How does a binder grip a surface where oily and polar side chains sit side by side? Nonpolar groups gain from being buried, while charged and polar groups need new partners to replace the water they lose. A mostly helical site on a DUF3791 domain-containing protein from Bacillota poses this problem, with phenylalanine, alanine and isoleucines lying among arginines and amide side chains.

The target, which may be one domain of the full protein, has this sequence: MSEKTQIIFMQARIIRLAAKKWNTDIQKANELLNKYGLLELIEACFETFHTESDQAVFCDLEEILKSKGVDIVAALGE

The starting binder is a nanobody (VHH): EVQLQASGGGFVQPGGSLRLSCAASGSISSFVLMGWFRQAPGKEREFVSAISLLGGSESYYADSVKGRFTISRDNSKNTVYLQMNSLRAEDTATYYCAPTDDPSGSSAEPYWGQGTQVTVSS

Computed backbone of the complex, before any changes:
């Protein structure tokens, strides 16, 4: 399976995980992740991220959102 | 729960075409991708194609089928299609549709119904 396909599947797994963890729907989770370039980051850093669990990758992405000053609850509620 | 039904298989000569359908009986709103997979006898199940259920419905293909197969979606009918052109003997397999975010994927396992047989032979 190509690296491009592996990246797309990882992005999909992270979107579903985010929707579940944030108690929101797939569309809102995708929009928030995409707004802050986190789906693009998964692609750019795939060689590092694919060696980690999905949960570890997601935790890293949440820390990035925190470092940018994003209030996830507020962003999803608007 | 969602039930997925693959159909449209059959016998066809090399160079021929078939169109597969995957109909969902329930909501697919929690899925990001819908995919087609295939398994030939004695081989492991392999990824064929996927379409995003988000945004612009981007499509993805295994290298072995790129340029010959086209995945598409009909939002009004909750159905995904796989148009297979220029079929080859190597495309002979049982074809399955599944909502998958992981093609090796335990997340897809409850949806691997009976599949639909595609046989390409002279």
């Amino acid at each position: 399976m190509s690296e491009k396909t592996q990246i797309i599947f990882m992005q999909a797994r992270i979107i579903r995980l985010a929707a579940k963890k944030w108690n929101t729907d797939i569309q809102k989770a995708n929009e928030l992740l995409n707004k802050y370039g986190l789906l693009e980051l998964i692609e750019a850093c795939f060689e590092t991220f694919h060696t980690e669990s999905d949960q570890a990758v997601f935790c890293d992405l949440e820390e990035i959102l925190k470092s940018k000053g994003v209030d996830i609850v507020a962003a999803l509620g608007e | 729960e969602v039930q997925l039904q693959a159909s449209g298989g059959g016998f066809v000569q090399p160079g021929g075409s078939l169109r597969l359908s995957c109909a969902a009986s329930g909501s697919i709103s929690s899925f990001v991708l819908m995919g087609w997979f295939r398994q030939a006898p004695g081989k492991e199940r392999e990824f064929v194609s996927a379409i995003s259920l988000l945004g612009g419905s981007e499509s993805y293909y295994a290298d072995s089928v790129k340029g010959r197969f086209t995945i598409s979606r009909d939002n009004s009918k909750n159905t995904v299609y796989l148009q297979m052109n220029s079929l080859r003997a190597e495309d002979t397999a049982t074809y399955y549709c599944a909502p998958t975010d992981d093609p090796s994927g335990s997340s897809a396992e409850p949806y691997w119904g009976q599949g639909t047989q595609v046989t390409v032979s002279s």

All structures here are models, so read every effect on binding as a prediction and not a measurement. Residues are numbered sequentially along each chain, without an antibody numbering scheme.

At the start, the binder's CDR1 loop lays V32 and L33 around target A12, while L54 in CDR2 rests on target I26 and N30. In CDR3, D101 forms a salt bridge with target R16, and the framework adds F47 against target T5 and F9. Each variant is compared with the baseline, meaning the best design so far.

## L53F

What does an aromatic ring do in place of the leucine at CDR2 position 53? L53F is predicted to leave the stability of the complex about the same. The leucine only grazes target Q27, whereas the phenylalanine makes a backbone hydrogen bond to it. Losses elsewhere may cancel that gain: binder S30 and D101 give up their hydrogen bond and salt bridge to target R16, and binder P103 leaves target M1. The baseline keeps leucine.

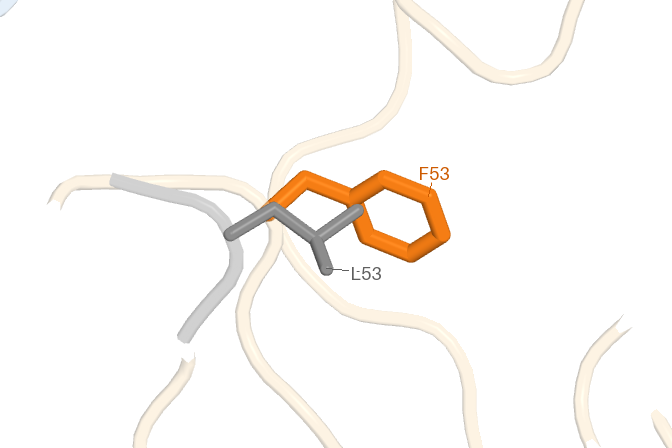
L53F, with the old side chain in gray and the new in orange; target residues are blue in close-ups, but none is near enough to be drawn here. Only one of the repeated predictions is pictured each time, with dashes for its possible hydrogen bonds; only those that persist from model to model count as bonds in the text.

## S30R

Does it matter if a small CDR1 serine becomes a long, positive arginine? S30R has little predicted effect on stability. The serine's backbone hydrogen bond to target R16 disappears, and the arginine merely brushes target R16 and I26. That bond therefore seems dispensable here, but with nothing gained, S30 stays.

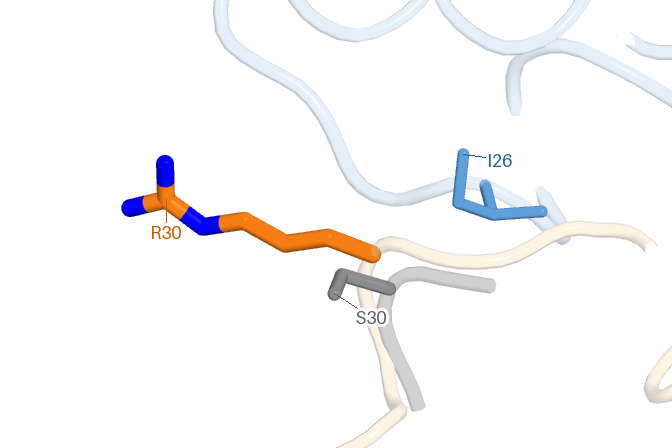
S30R beside target I26.

## T100P

How does CDR3 respond to a proline at position 100? T100P is predicted to stabilize the complex. The threonine has no lasting contact with the target, while the proline ring settles against target F9. Binder P103 also moves from target M1 and F9 to R16 and L17. Nonpolar packing on the aromatic ring and a more restricted loop backbone could both contribute. T100P joins the baseline.

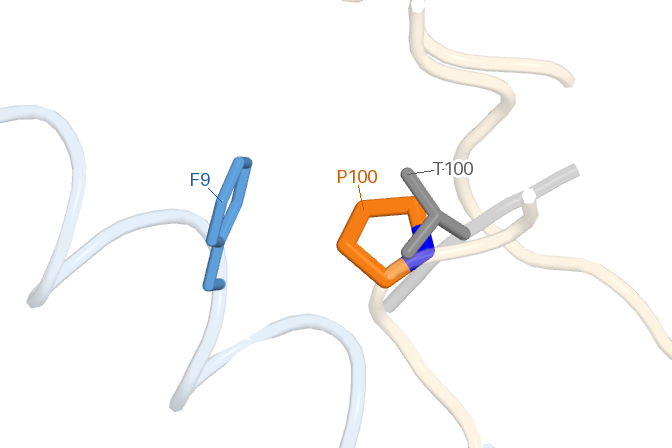
T100P with target F9.

## F31G

What happens when CDR1 position 31 loses its side chain? The prediction is that F31G destabilizes the complex. The phenylalanine lies against target R16, but glycine makes only glancing contact with target R16 and I26, and binder P103 loses target L17. Aromatic rings pair well with arginine, so losing that partnership is a likely cause, perhaps along with a looser loop. The mutation is dropped.

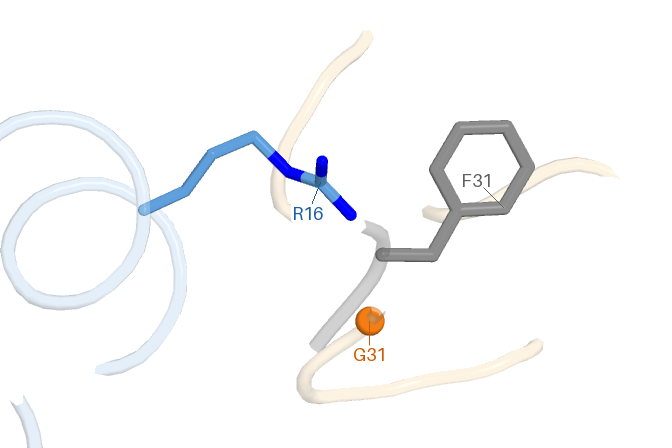
F31G next to target R16.

## L33F

How does phenylalanine compare with leucine at CDR1 position 33? L33F is predicted to destabilize the complex. Leucine sits on target F9 and A12, whereas the ring meets target I8 and A12 and the binder shifts its pose. Binder F31 loses target R16, and framework F47 loses target M1 and F9. The larger side chain appears to fit only by displacing other contacts, so L33 remains.

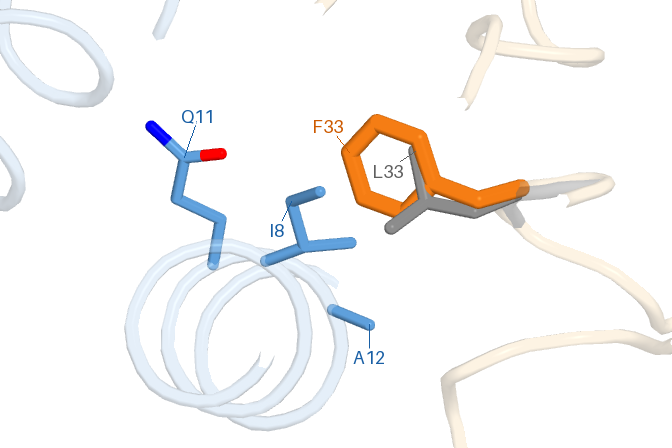
L33F with target I8, Q11 and A12, the old binder laid onto the new pose.

## P100V

Is valine, another compact nonpolar residue, interchangeable with the proline at CDR3 position 100? P100V is expected to destabilize the complex. Valine still touches target F9, and binder L54 even gains contact with target Q27, so the contacts do not explain the result. Proline may shape the loop in a way that neither valine nor threonine can, and it is retained.

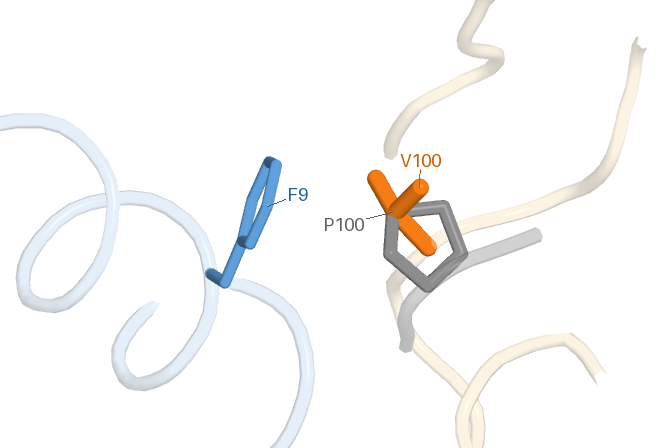
P100V beside target F9.

## G55R

What comes of giving CDR2 position 55 an arginine in place of glycine? With G55R, predicted stability is essentially unchanged. Glycine hardly reaches target Q27, while arginine makes a backbone hydrogen bond to it and a salt bridge with target E31. Binder L54 also gains target Q27. However, binder F47, D101 and P103 lose their packing on target M1, A12 and R16, respectively, which may offset the gains. The baseline does not change.

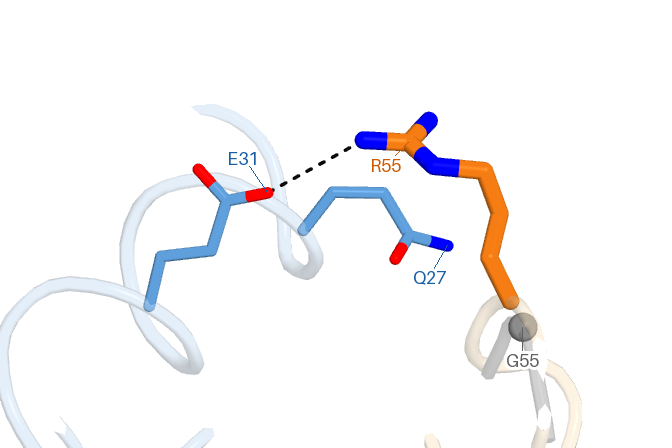
G55R with target Q27 and E31.

## P103D

What does a negative charge do at CDR3 position 103? P103D is predicted neither to stabilize nor to destabilize the complex appreciably. Proline contacts target R16 and L17, while aspartate contacts target L17, D54 and Q55, bringing its charge close to the like charge of D54. Framework F37 gains target F9, but binder F31 loses target R16 and binder D101 loses target A12. These changes seem to balance, and proline stays.

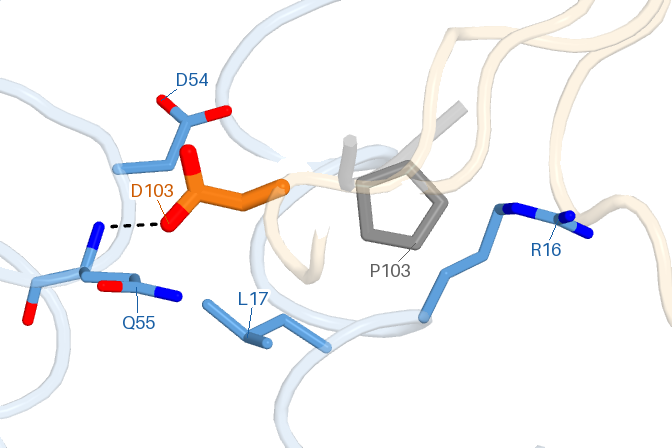
P103D among target R16, L17, D54 and Q55.

## L54D

Leucine and aspartate are similar in shape, so how does the exchange go at CDR2 position 54? L54D is predicted to destabilize the complex severely. Leucine rests on target I26 and N30, but the variant has no reliable modeled pose from which to read new contacts. Plausibly, a carboxylate pays to shed water and gets little back from an isoleucine. The variant is set aside.

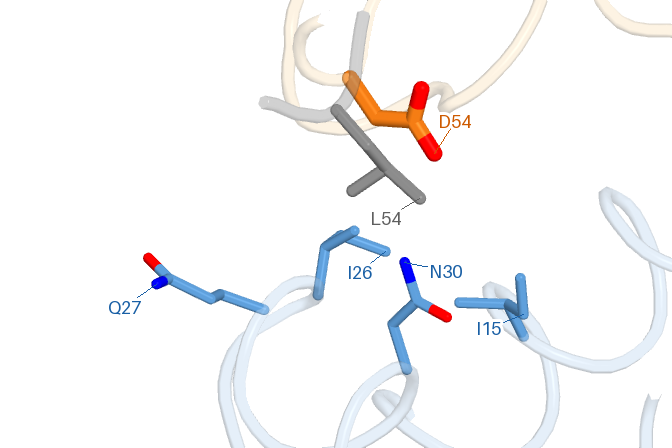
L54D with target I15, I26, Q27 and N30.

## L33Y

What about tyrosine, a ring tipped with a hydroxyl, at CDR1 position 33? A large destabilization of the complex is predicted for L33Y. Where leucine fits against target F9 and A12, the tyrosine variant cannot be placed with confidence. Together with L33F, this suggests too little room for a ring, and burying a hydroxyl may add a further cost. Leucine is kept.

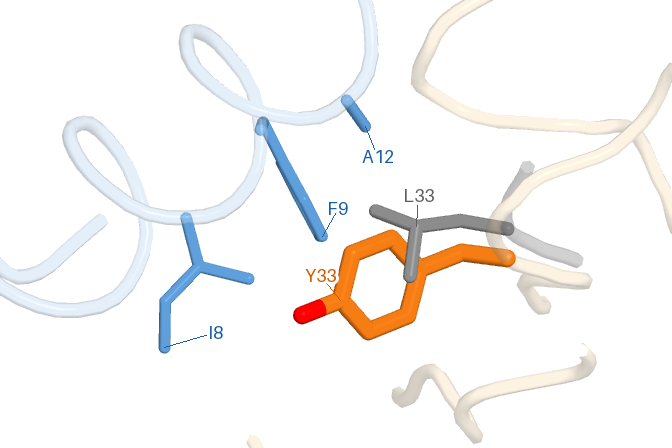
L33Y with target I8, F9 and A12.

## P103K

How does a positive charge fare at CDR3 position 103? P103K leaves the modeled complex about as stable as the baseline. Lysine trades proline's contacts with target R16 and L17 for target R13 and S53, and hydrogen bonds to the backbone of target E52. Binder F31 and D101 again lose target R16 and A12, respectively. Since either charge is tolerated, this position seems able to find alternative partners. The mutation is not carried forward.

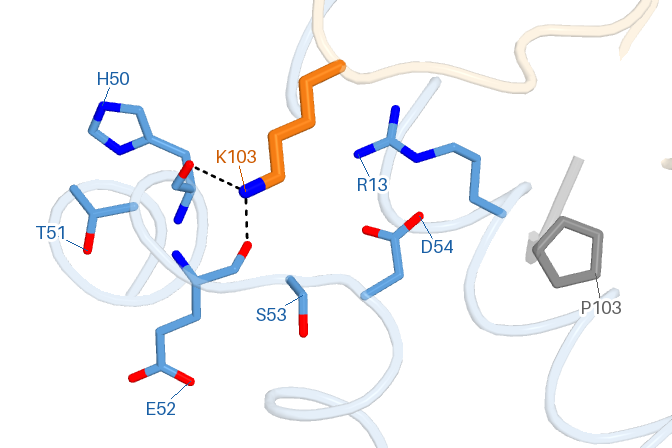
P103K with target R13 and H50 through D54, the old binder laid onto the new pose.

## D102G

What changes if the aspartate at CDR3 position 102 becomes glycine? D102G makes no clear difference to predicted stability. Aspartate only skims target R13 and R16, and glycine skims R16 alone, so there is probably little to lose. Binder P103 lets go of target R16 and L17 at no evident cost. The baseline retains D102.

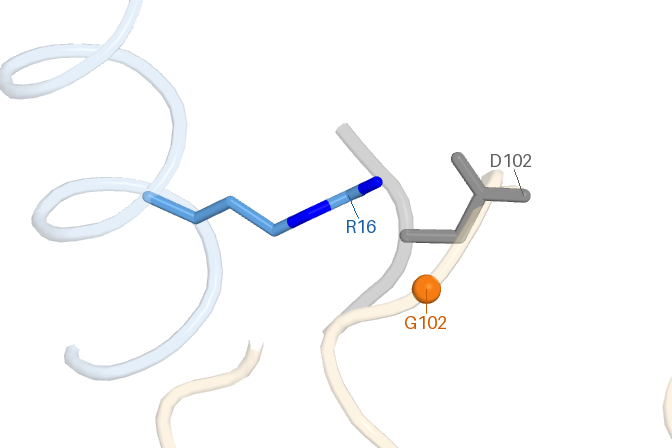
D102G near target R16.

## V32T

Does the interface notice when a methyl group at CDR1 position 32 becomes a hydroxyl? V32T is predicted to destabilize the complex. Valine nestles among target A12, I15, R16 and I26, and threonine keeps all but R16. Binder S30 and F31 also lose their hold on target R16 and binder F47 leaves target M1, although binder P103 gains target F9. A hydroxyl probably suits this largely nonpolar patch poorly and unsettles the loop. Valine stays.

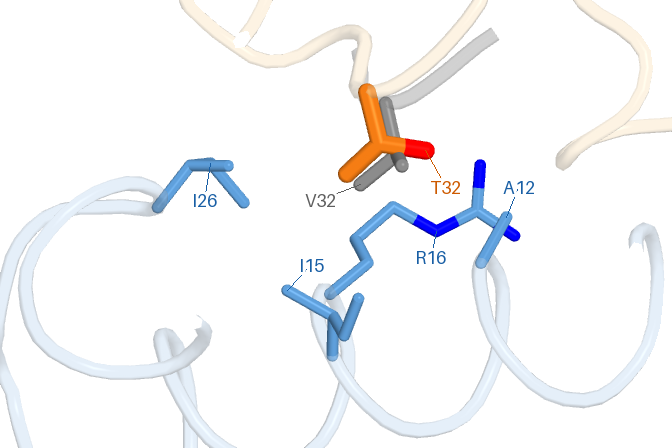
V32T among target A12, I15, R16 and I26.

## F31H

How does a smaller, polar ring behave at CDR1 position 31? The models predict that F31H stabilizes the complex. Histidine lies against target R16 as phenylalanine does, and adds a hydrogen bond to it. Binder D101 gains packing on the same arginine, while binder P103 leaves target R16 and L17. Read alongside F31G, this suggests that a ring is useful here, and more so if it can accept a hydrogen bond. The baseline becomes F31H/T100P.

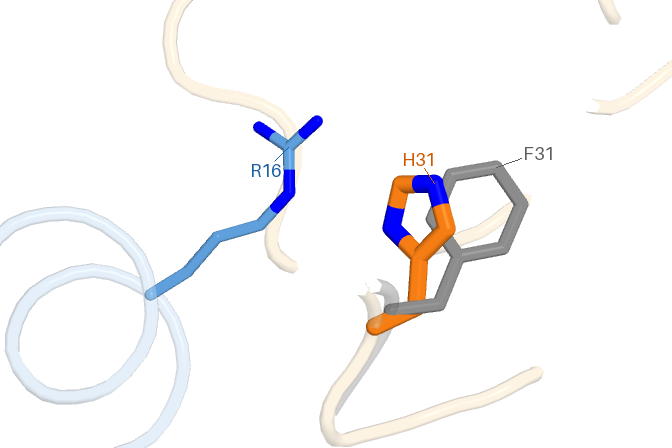
F31H with target R16.

## L54K

Can lysine, with its long hydrocarbon stem, stand in for leucine at CDR2 position 54? L54K is expected to destabilize the complex greatly. In the baseline, leucine covers target I26, Q27 and N30, while lysine yields no trustworthy bound arrangement. Because aspartate fares similarly, the trouble is probably the replacement of nonpolar packing by a charge of either sign. L54 remains.

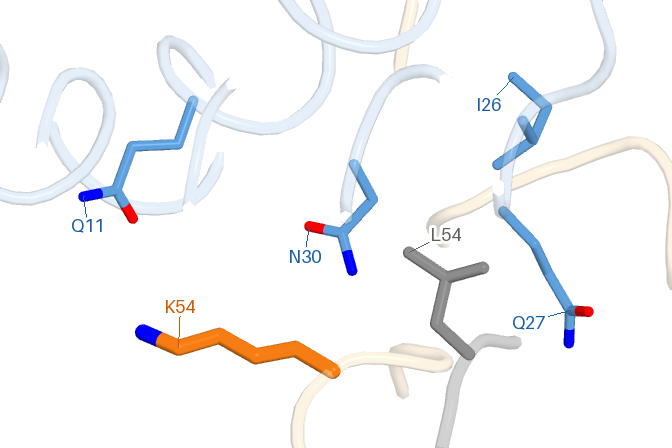
L54K with target Q11, I26, Q27 and N30, the variant laid onto the earlier design's pose.

## G55N

What does a neutral amide do at CDR2 position 55? G55N is predicted to stabilize the complex. Glycine has no consistent target contact in this baseline, whereas asparagine makes a backbone hydrogen bond to target Q27. Framework F47 loses target M1. Arginine makes the same kind of bond in the earlier baseline without a net benefit, so the bond alone is not a full explanation. Asparagine may supply it with less disturbance elsewhere. The mutation is carried forward.

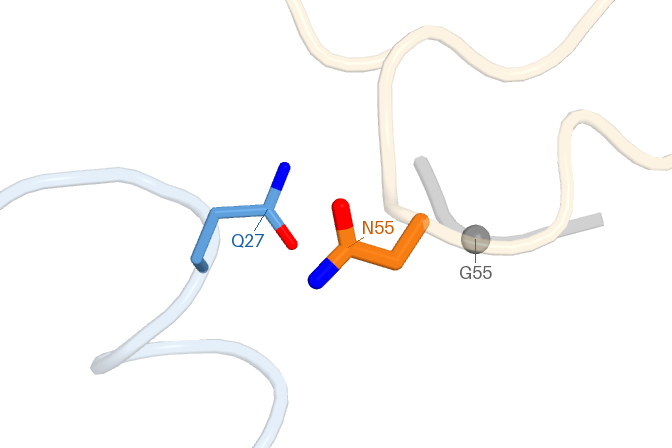
G55N beside target Q27.

## L54W

How does a larger hydrophobic side chain fare at CDR2 position 54? L54W is predicted to destabilize the complex strongly. Tryptophan touches target I26, Q27 and N30 just as leucine does, so the contacts alone do not account for the loss. Leucine's size and shape probably matter as well as its nonpolar character, and the baseline keeps it.

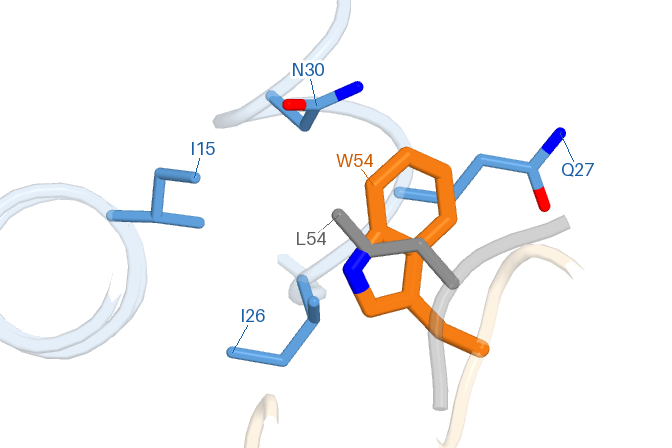
L54W with target I15, I26, Q27 and N30.

## The resulting design

The best design overall is F31H/G55N/T100P: EVQLQASGGGFVQPGGSLRLSCAASGSISSHVLMGWFRQAPGKEREFVSAISLLNGSESYYADSVKGRFTISRDNSKNTVYLQMNSLRAEDTATYYCAPPDDPSGSSAEPYWGQGTQVTVSS

Its complex is predicted to be far more stable than the starting one, though the modeled interface is only moderately confident.

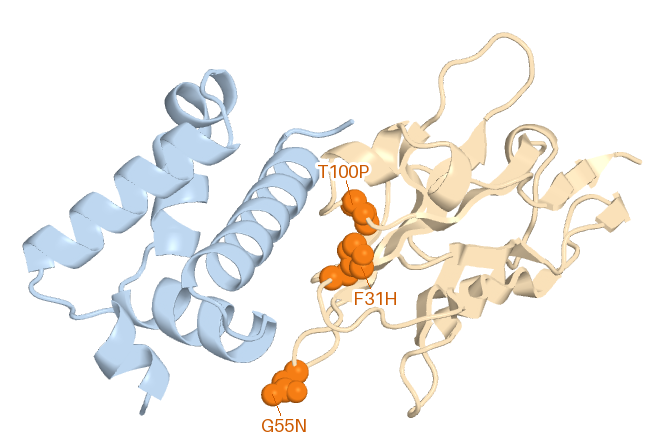
The whole final complex, with the target in pale blue, the binder in pale orange and the side chains of F31H/G55N/T100P as orange spheres.

The predictions favor a binder that meets this target's nonpolar patches with modestly sized, closely fitting side chains. Binder V32 covers target A12, I15 and I26, binder L33 covers target F9 and A12, and binder L54 covers target I26, Q27 and N30. Proline is preferred at binder position 100, where it joins framework F37 and F47 around target F9.

For the polar groups, the predictions favor histidine at binder position 31 against target R16, although the final model retains its packing without its hydrogen bond. That arginine also forms salt bridges with binder D101 and D102. Asparagine is favored at binder position 55, with a backbone hydrogen bond to target Q27.

Binder positions 30, 53, 102 and 103 tolerate the mutations tried. The changes to avoid, by these predictions, are a charge or tryptophan at binder position 54, an aromatic ring at 33, threonine at 32, glycine at 31 and a beta-branched residue in place of proline at 100.